User: The target is a pentatricopeptide repeat-containing protein from Pentapetalae: MDFLMLITAYGKQGDFIKAKRVLSYMNRNGYVPSVGSHTALMEAYGRGGQYNKGKAVFRRMQTSGPEPSALTYQVILKISVEGNKFKEADAVFEDLIKDEKSPLKPDQNMFHMMIYMHRKAGNYEKARKFFLLNG

The starting binder is: SQARLDALIIEVLKLDGQIDNEKDPDKKEALLKRAQEVYAEYLKAGGKPDPEVAEYLEEEQAKADAR

A model of the two together, with the target as the first chain:
């Protein structure tokens, strides 16, 4: 049983206050939070209605580490779509596919989110393009 | 050891979540008492005081006393 399990549970609940409390303890005691811990905090913020704070965590991961994982990208896309941040969701997806140095590729879940989002927005041509790119 | 300290603080942090979710005041107070006991053990074992945990437990005790 470790800190990651606890932060993940609070993240799924949207309880960013308690998620931050776990992270604060880790930092005060010399632990380096994992990519999973930062991703869970992002999810906590998004589910808690604090999209801008969740985005800030993501940007800090991109600049100072730990490097975003595939799950990190799924979470930032999910909270962007749920928060009606459609342009930001497009930008995040673009960052993922444009980064030729990254081994990360969009997965089926990410394509489904983009297809769903664009259909909801009435952008049927874009939704079709994402569908054809997925295969 | 640090592993023991971590296990104790993780138990306190779990109990904090259970306290927030408990609707029965008597069960809530029992959980609070347990959390206070585990945190006291953490301090006795050499754990660094955690101001956020301490504040939470003090606030919950004040709510229980006002009842």
């Amino acid at each position: 049983m470790d800190f990651l399990m606890l932060i993940t549970a609070y993240g799924k609940q949207g309880d960013f206050i308690k998620a931050k409390r776990v992270l604060s303890y880790m930092n005060r005691n010399g632990y380096v939070p994992s990519v999973g811990s930062h991703t869970a905090l992002m999810e906590a913020y998004g589910r808690g209605g604090q999209y801008n704070k969740g985005k800030a965590v993501f940007r800090r991961m991109q600049t100072s580490g730990p490097e975003p994982s595939a799950l990190t990208y799924q979470v930032i896309l999910k909270i962007s779509v749920e928060g009606n941040k459609f342009k930001e969701a497009d930008a995040v997806f673009e960052d993922l596919i444009k980064d030729e140095k990254s081994p990360l590729k969009p997965d089926q879940n990410m394509f489904h989110m983009m297809i769903y989002m664009h259909r909801k927005a009435g952008n049927y041509e874009k939704a079709r393009k994402f569908f054809l790119l997925n295969g | 050891s640090q592993a023991r300290l971590d296990a104790l603080i993780i138990e306190v942090l779990k109990l904090d979540g259970q306290i927030d979710n408990e609707k029965d005041p008597d069960k809530k107070e029992a959980l609070l008492k347990r959390a206070q006991e585990v945190y006291a053990e953490y301090l006795k074992a050499g754990g660094k005081p955690d101001p956020e945990v301490a504040e939470y437990l003090e606030e919950e005790q004040a709510k229980a006393d006002a009842r």

Where do they meet?

Advisor: The binder's first helix lies against the target's Phe3, Leu6, Tyr10, Val22 and Tyr25, while its third helix and the preceding loop meet the target's Arg21 and Arg28. All structures and binding effects here are predictions from modelled interfaces, not measurements. Changed residues are always the binder's, and the partners they touch are the target's.

User: Gln2 grazes Tyr25, Asn29 and Tyr31, Ile10 contacts Asp2 and Phe3, Lys14 meets Met1, and Gly17 brushes Tyr10 and Lys18. What does Gln2→Asp/Ile10→Gln/Lys14→Glu/Gly17→Tyr do to binding?

Advisor: It weakens predicted binding. No reliable pose emerges, so the cause is uncertain, though losing hydrophobic Ile10 may contribute.

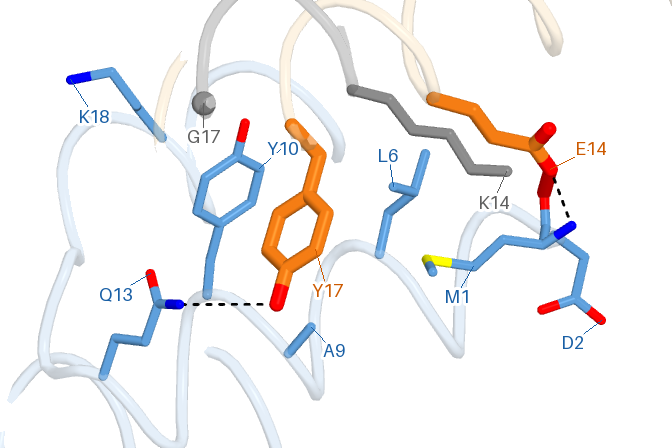
Gly17→Tyr and Lys14→Glu near the target's Met1, Tyr10 and Lys18, with old side chains gray, new ones orange and target residues blue. In every panel, a dashed line is a polar contact in that particular model; some don't hold up in repeat predictions, and the text doesn't count them.

User: Ile9 contacts Phe3 and Tyr25, Leu13 sits against Leu6, Arg21 and Val22, Lys14 meets Met1, and Glu52 meets Arg21. Would Ile9→Val/Leu13→Ser/Lys14→Ile/Glu52→Trp make a stronger or weaker binder?

Advisor: Weaker, by prediction, with no trustworthy pose. Small, polar serine may leave the patch around the target's Val22 uncovered.

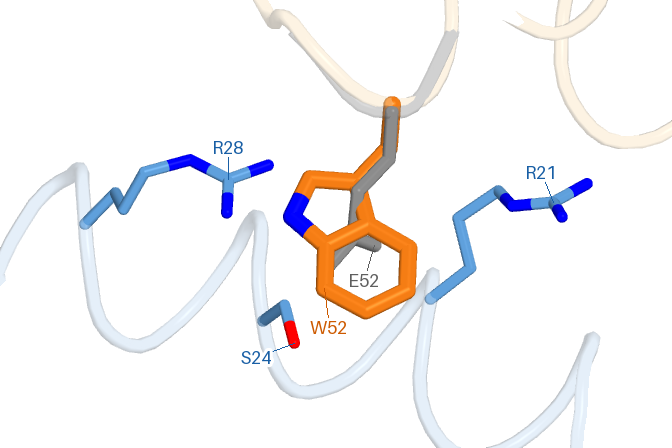
Glu52→Trp, laid onto the earlier pose, near the target's Arg21, Ser24 and Arg28.

User: Lys14 touches Met1, and Tyr42 rests on Tyr25. If Lys14→Leu/Tyr42→Asp were the only difference from the running best, would binding remain the same?

Advisor: Yes, it is predicted to stay about the same. Leu14 reaches Leu6 while Asp42 has no lasting contact, so a gain may offset a loss. The starting design remains the running best.

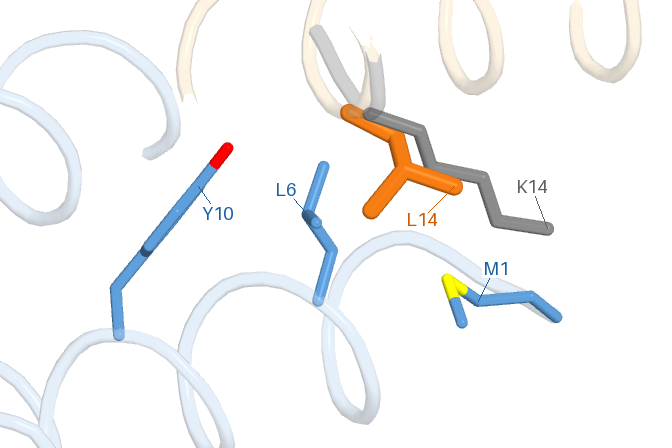
Lys14→Leu near the target's Met1, Leu6 and Tyr10.

User: Leu13 contacts Leu6, Arg21 and Val22, with a backbone hydrogen bond to Tyr10, and Tyr56 leans on Arg21. What is the expected affinity change for Leu13→Ile/Tyr56→Ala?

Advisor: A predicted increase, making this the running best. Ile13 sits against Tyr10 and Val22, and Ala56 only grazes Arg21. The binder's Asp20 no longer crowds the target's Asp15, which may ease repulsion.

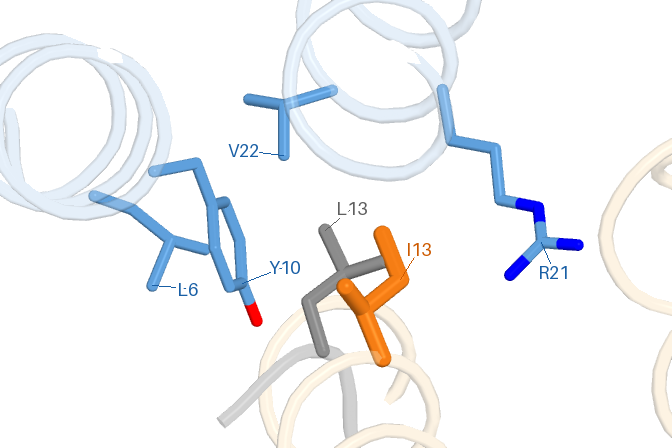
Leu13→Ile near the target's Leu6, Tyr10, Arg21 and Val22.

User: Ile13 touches Tyr10 and Val22, and Lys14 now just brushes Leu6 and Tyr10. What does Ile13→Phe/Lys14→Trp do to binding?

Advisor: It greatly strengthens predicted binding, and both changes carry forward. Phe13 spans Leu6, Arg21, Val22 and Tyr25, and Trp14 covers Met1. The rings probably bury more nonpolar surface, though neither can take sole credit.

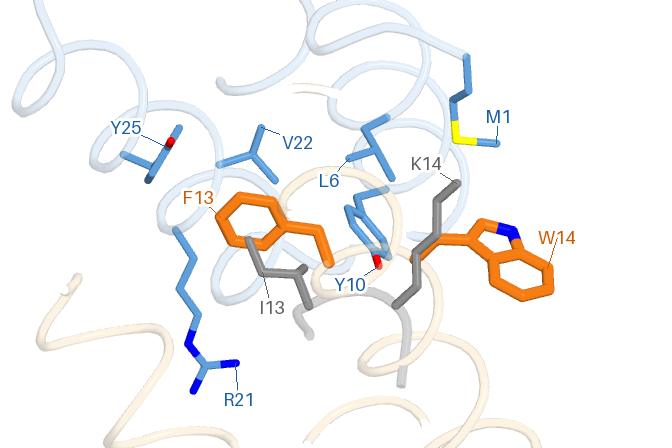
Ile13→Phe and Lys14→Trp near the target's Met1, Leu6, Val22 and Tyr25.

User: Gln2 hydrogen-bonds to Tyr31, Ile10 contacts Met1, Asp2, Phe3 and Leu6, Asp16 forms a salt bridge with Arg21, and Gly17's backbone bonds to Tyr10. Would Gln2→Ser/Ile10→Gln/Asp16→Glu/Gly17→Ala give a stronger or weaker binder?

Advisor: Much weaker, as modelled. Glu16 keeps the salt bridge, but Ser2 loses its hydrogen bond, Gln10 loses Met1, and Ala17 rests against Tyr10 without the backbone bond. Polar glutamine probably suits its largely oily surroundings poorly.

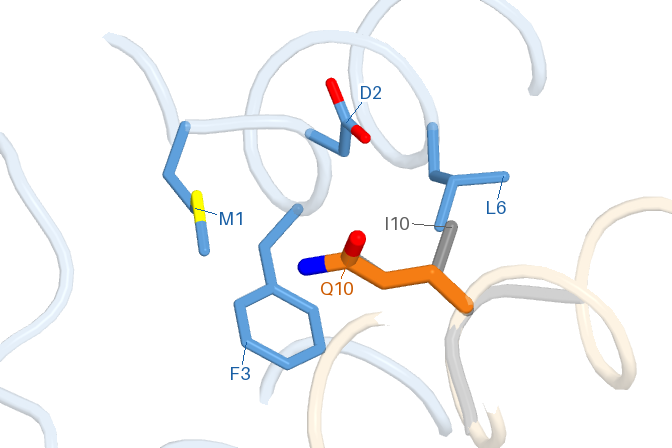
Ile10→Gln near the target's Met1, Asp2, Phe3 and Leu6.

User: Ile9 contacts Phe3 and Tyr25, and Asp16 pairs with Arg21. With only Ile9→Met/Asp16→Gln, would binding remain the same?

Advisor: Yes, predicted binding holds roughly steady, so the running best stands. Met9 keeps Tyr25 and Gln16 hydrogen-bonds to Arg21, suggesting that this salt bridge is not essential.

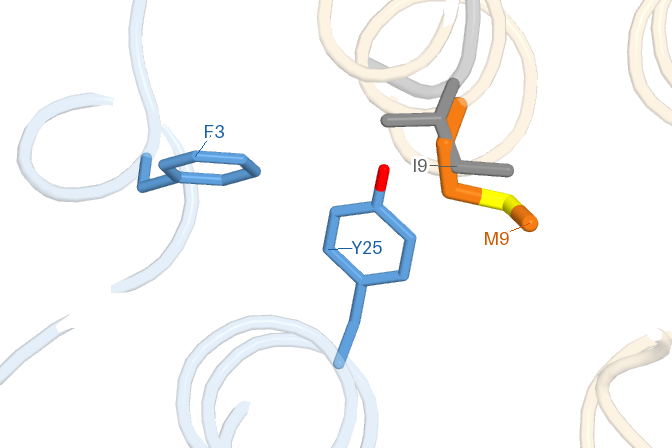
Ile9→Met near the target's Phe3 and Tyr25.

User: Lys48 hydrogen-bonds to Arg28's backbone, and Pro51 skims that arginine. What is the expected affinity change for Lys48→Glu/Pro51→Ile?

Advisor: A predicted decrease. Neither new residue holds a target contact. The previous design lost Lys48's bond without a net cost, so that loss alone may not explain it; removing proline might also loosen the start of the third helix.

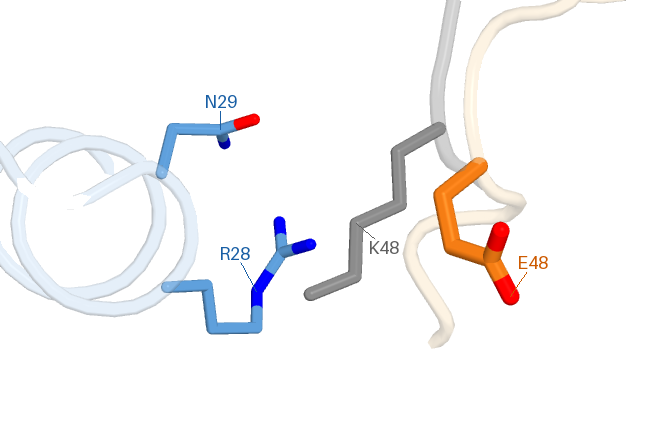
Lys48→Glu near the target's Arg28 and Asn29.

User: Asp6 touches Phe3 and bonds to Tyr31, Phe13 spans Leu6, Arg21, Val22 and Tyr25, Glu52 contacts Arg21 and pairs with Arg28, and Ala56 meets Arg21. What does Asp6→Arg/Phe13→Leu/Glu52→Asp/Ala56→Leu do to binding?

Advisor: It strengthens predicted binding, and this design becomes the running best. Arg6 lies against Phe3 and Tyr31, Leu13 keeps Arg21 and Val22, Asp52 retains the salt bridge, and Leu56 rests on Arg21. The binder's Trp14 gains a backbone bond to the target's Tyr10, and its Asp16 and Asp20 settle against the target's Lys18. The overall fit may be closer, and position 13 apparently needs no ring.

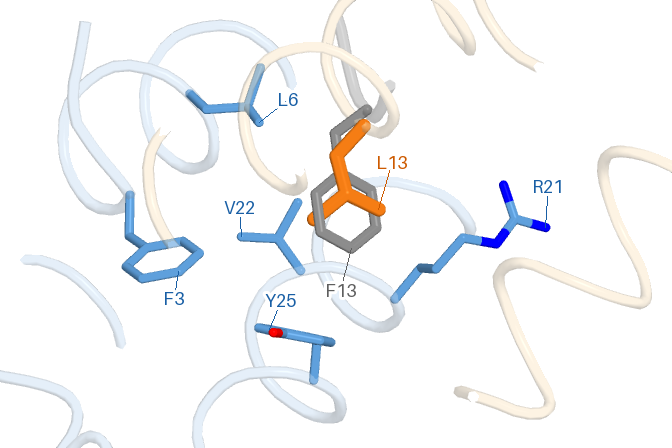
Phe13→Leu near the target's Leu6, Arg21, Val22 and Tyr25.

User: Trp14 covers Met1 and Leu6 and bonds through its backbone to Tyr10, while Lys48 bonds to Arg28's backbone. Would Trp14→Tyr/Lys48→Tyr make a stronger or weaker binder?

Advisor: Far weaker, by prediction. Tyr14 keeps Met1 and Leu6 but loses the bond, and Tyr48 finds no stable partner. The binder's Tyr42 also leaves the target's Tyr25. Tryptophan's larger ring may seat the helix better, but either change could be responsible.

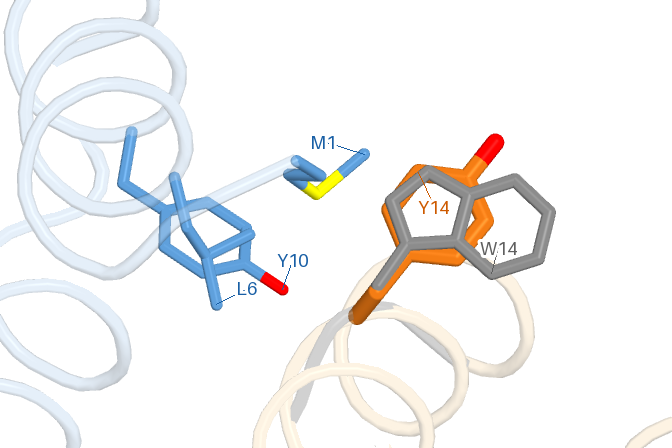
Trp14→Tyr near the target's Met1, Leu6 and Tyr10.

User: Gly17's backbone bonds to Tyr10, and Asp50 touches Tyr25 and pairs with Arg28. With only Gly17→Glu/Asp50→Val, would binding remain the same?

Advisor: No, it is predicted to fall sharply, and no dependable pose forms. Glutamate may crowd the target's Tyr10 or repel its Asp15, and valine cannot form a salt bridge.

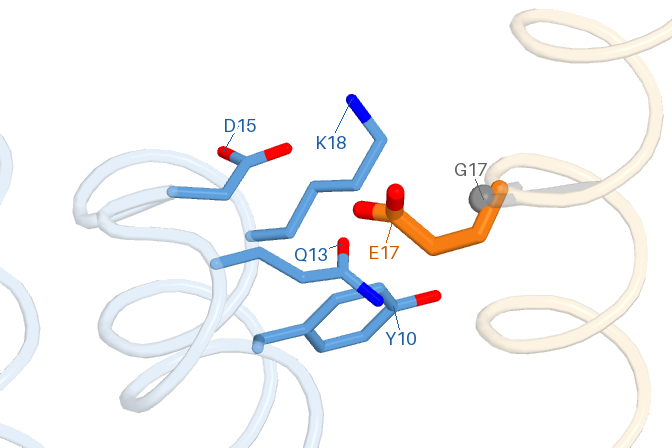
Gly17→Glu, laid onto the earlier pose, near the target's Tyr10, Asp15 and Lys18.

User: Ile9 contacts Phe3 and Tyr25, and Asp16 touches Lys18 and pairs with Arg21. What is the expected affinity change for Ile9→Val/Asp16→Asn?

Advisor: A large predicted decrease. Val9 keeps both partners and Asn16 hydrogen-bonds to Arg21, but the binder's Leu13 slips off the target's Arg21 and Val22. Since neutral Gln16 was tolerated alongside Met9, shifted packing seems likelier than lost charge alone.

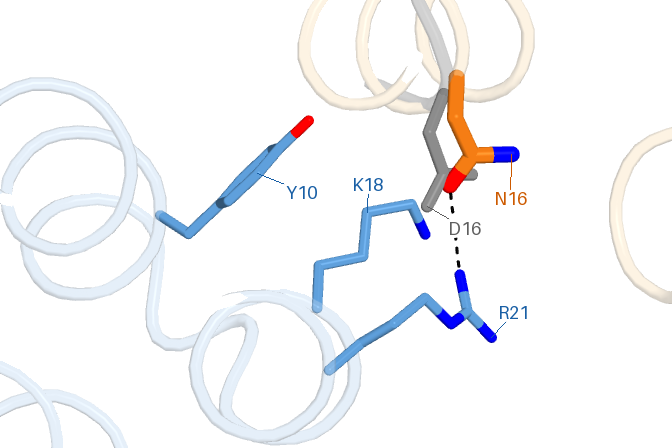
Asp16→Asn near the target's Tyr10, Lys18 and Arg21.

User: Arg6 contacts Phe3 and Tyr31, Ile10 contacts Met1, Asp2 and Phe3, Gly17 bonds to Tyr10, and Asp52 pairs with Arg28. What does Arg6→Gln/Ile10→Phe/Gly17→Ala/Asp52→Asn do to binding?

Advisor: It greatly weakens predicted binding. Without a credible pose, extra bulk at 10 and 17 and lost charge at 52 are only possible causes.

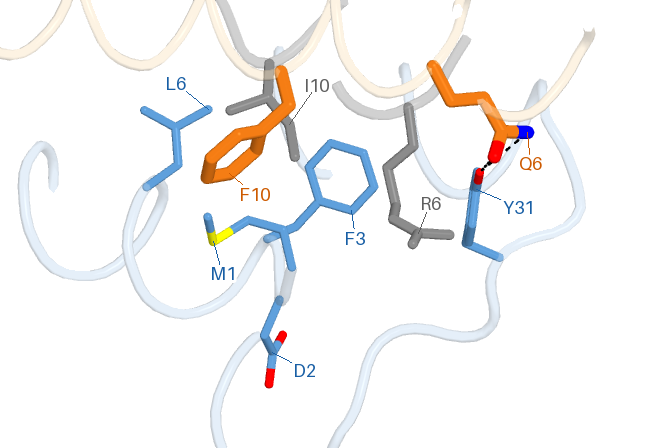
Ile10→Phe and Arg6→Gln near the target's Met1, Phe3 and Tyr31.

User: Arg6 meets Phe3 and Tyr31, Ile9 meets Phe3 and Tyr25, and Asp16 and Asp52 pair with Arg21 and Arg28, respectively. Would Arg6→Ile/Ile9→Glu/Asp16→Glu/Asp52→Gln give a stronger or weaker binder?

Advisor: Much weaker, as computed, again with no reliable pose. Burying Glu9's charge between two aromatic rings could be costly.

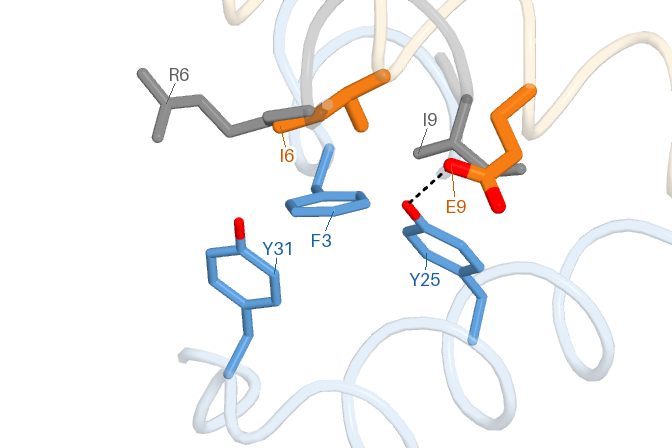
Arg6→Ile and Ile9→Glu near the target's Phe3, Tyr25 and Tyr31.

User: Gln2 bonds to Tyr31, Ile10 contacts Met1, Asp2 and Phe3, Asp16 meets Lys18 and Arg21, and Gly17 bonds to Tyr10. With only Gln2→Glu/Ile10→Met/Asp16→Glu/Gly17→Phe, would binding remain the same?

Advisor: No, predicted binding drops steeply. Met10 keeps its partners and Phe17 adds packing with Leu6, Ala9, Tyr10 and Gln13, but Glu2 and Glu16 lose their bonds. The ring may displace the helix, as the binder's Ile9 and Leu13 also lose contacts.

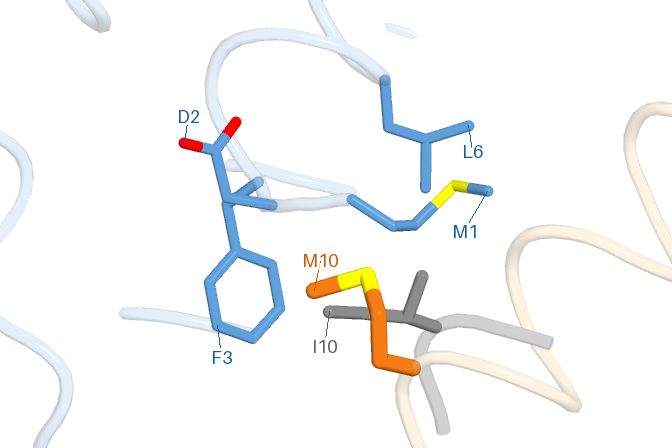
Ile10→Met near the target's Met1, Asp2, Phe3 and Leu6.

User: Ile10 contacts Met1, Asp2 and Phe3, while Lys44 has no regular partner. What is the expected affinity change for Ile10→Leu/Lys44→Ala?

Advisor: None to speak of is predicted, and the running best stays. Leu10 keeps the same partners and Ala44 remains out of contact, so a similar hydrophobic side chain seems to serve at 10.

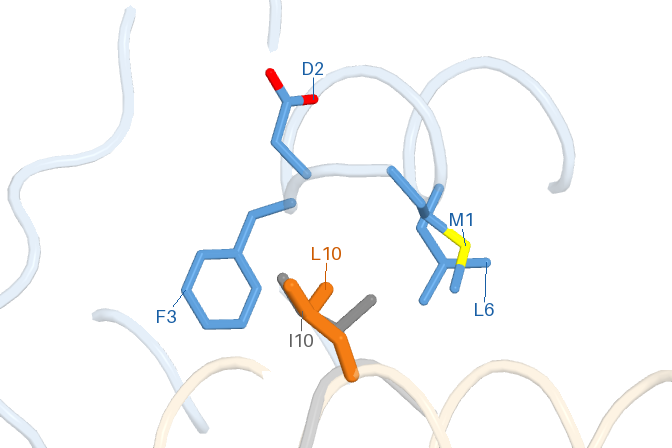
Ile10→Leu near the target's Met1, Asp2, Phe3 and Leu6.

User: Which design is best overall?

Advisor: The one carrying Asp6→Arg/Lys14→Trp/Glu52→Asp/Tyr56→Leu relative to the start. It has a confidently modelled interface and is predicted to bind far better: SQARLRALIIEVLWLDGQIDNEKDPDKKEALLKRAQEVYAEYLKAGGKPDPDVAELLEEEQAKADAR

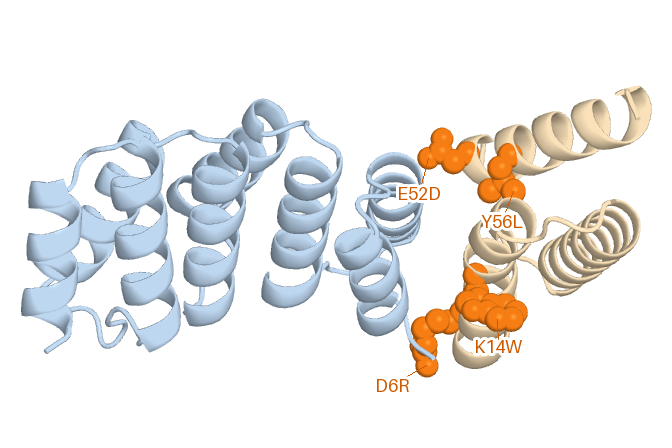
The final complex, with the target pale blue, the binder pale orange and side chains that differ from the start as orange spheres.

User: What does this target want from a binder?

Advisor: The predictions favor a hydrophobic face on the first helix: isoleucine or methionine at 9 against the target's Tyr25, isoleucine or leucine at 10 by its Phe3, leucine or phenylalanine at 13 over its Val22, and tryptophan at 14 on its Met1 and Leu6. Glycine at 17 appears to let the backbone approach the target's Tyr10.

Around that face, they favor acidic binder residues at 16, 20, 50 and 52 facing the target's Lys18, Arg21 and Arg28, though glutamine can serve at 16. The binder's Arg6 lies against the target's Phe3 and Tyr31, its Leu56 against Arg21, and its Lys48 and Pro51 by Arg28.

They disfavor polar residues at 9, 10 or 13, shrinking 9 or 14, replacing Lys48, and any side chain tried at 17. Every design combines several changes, so each preference remains an inference.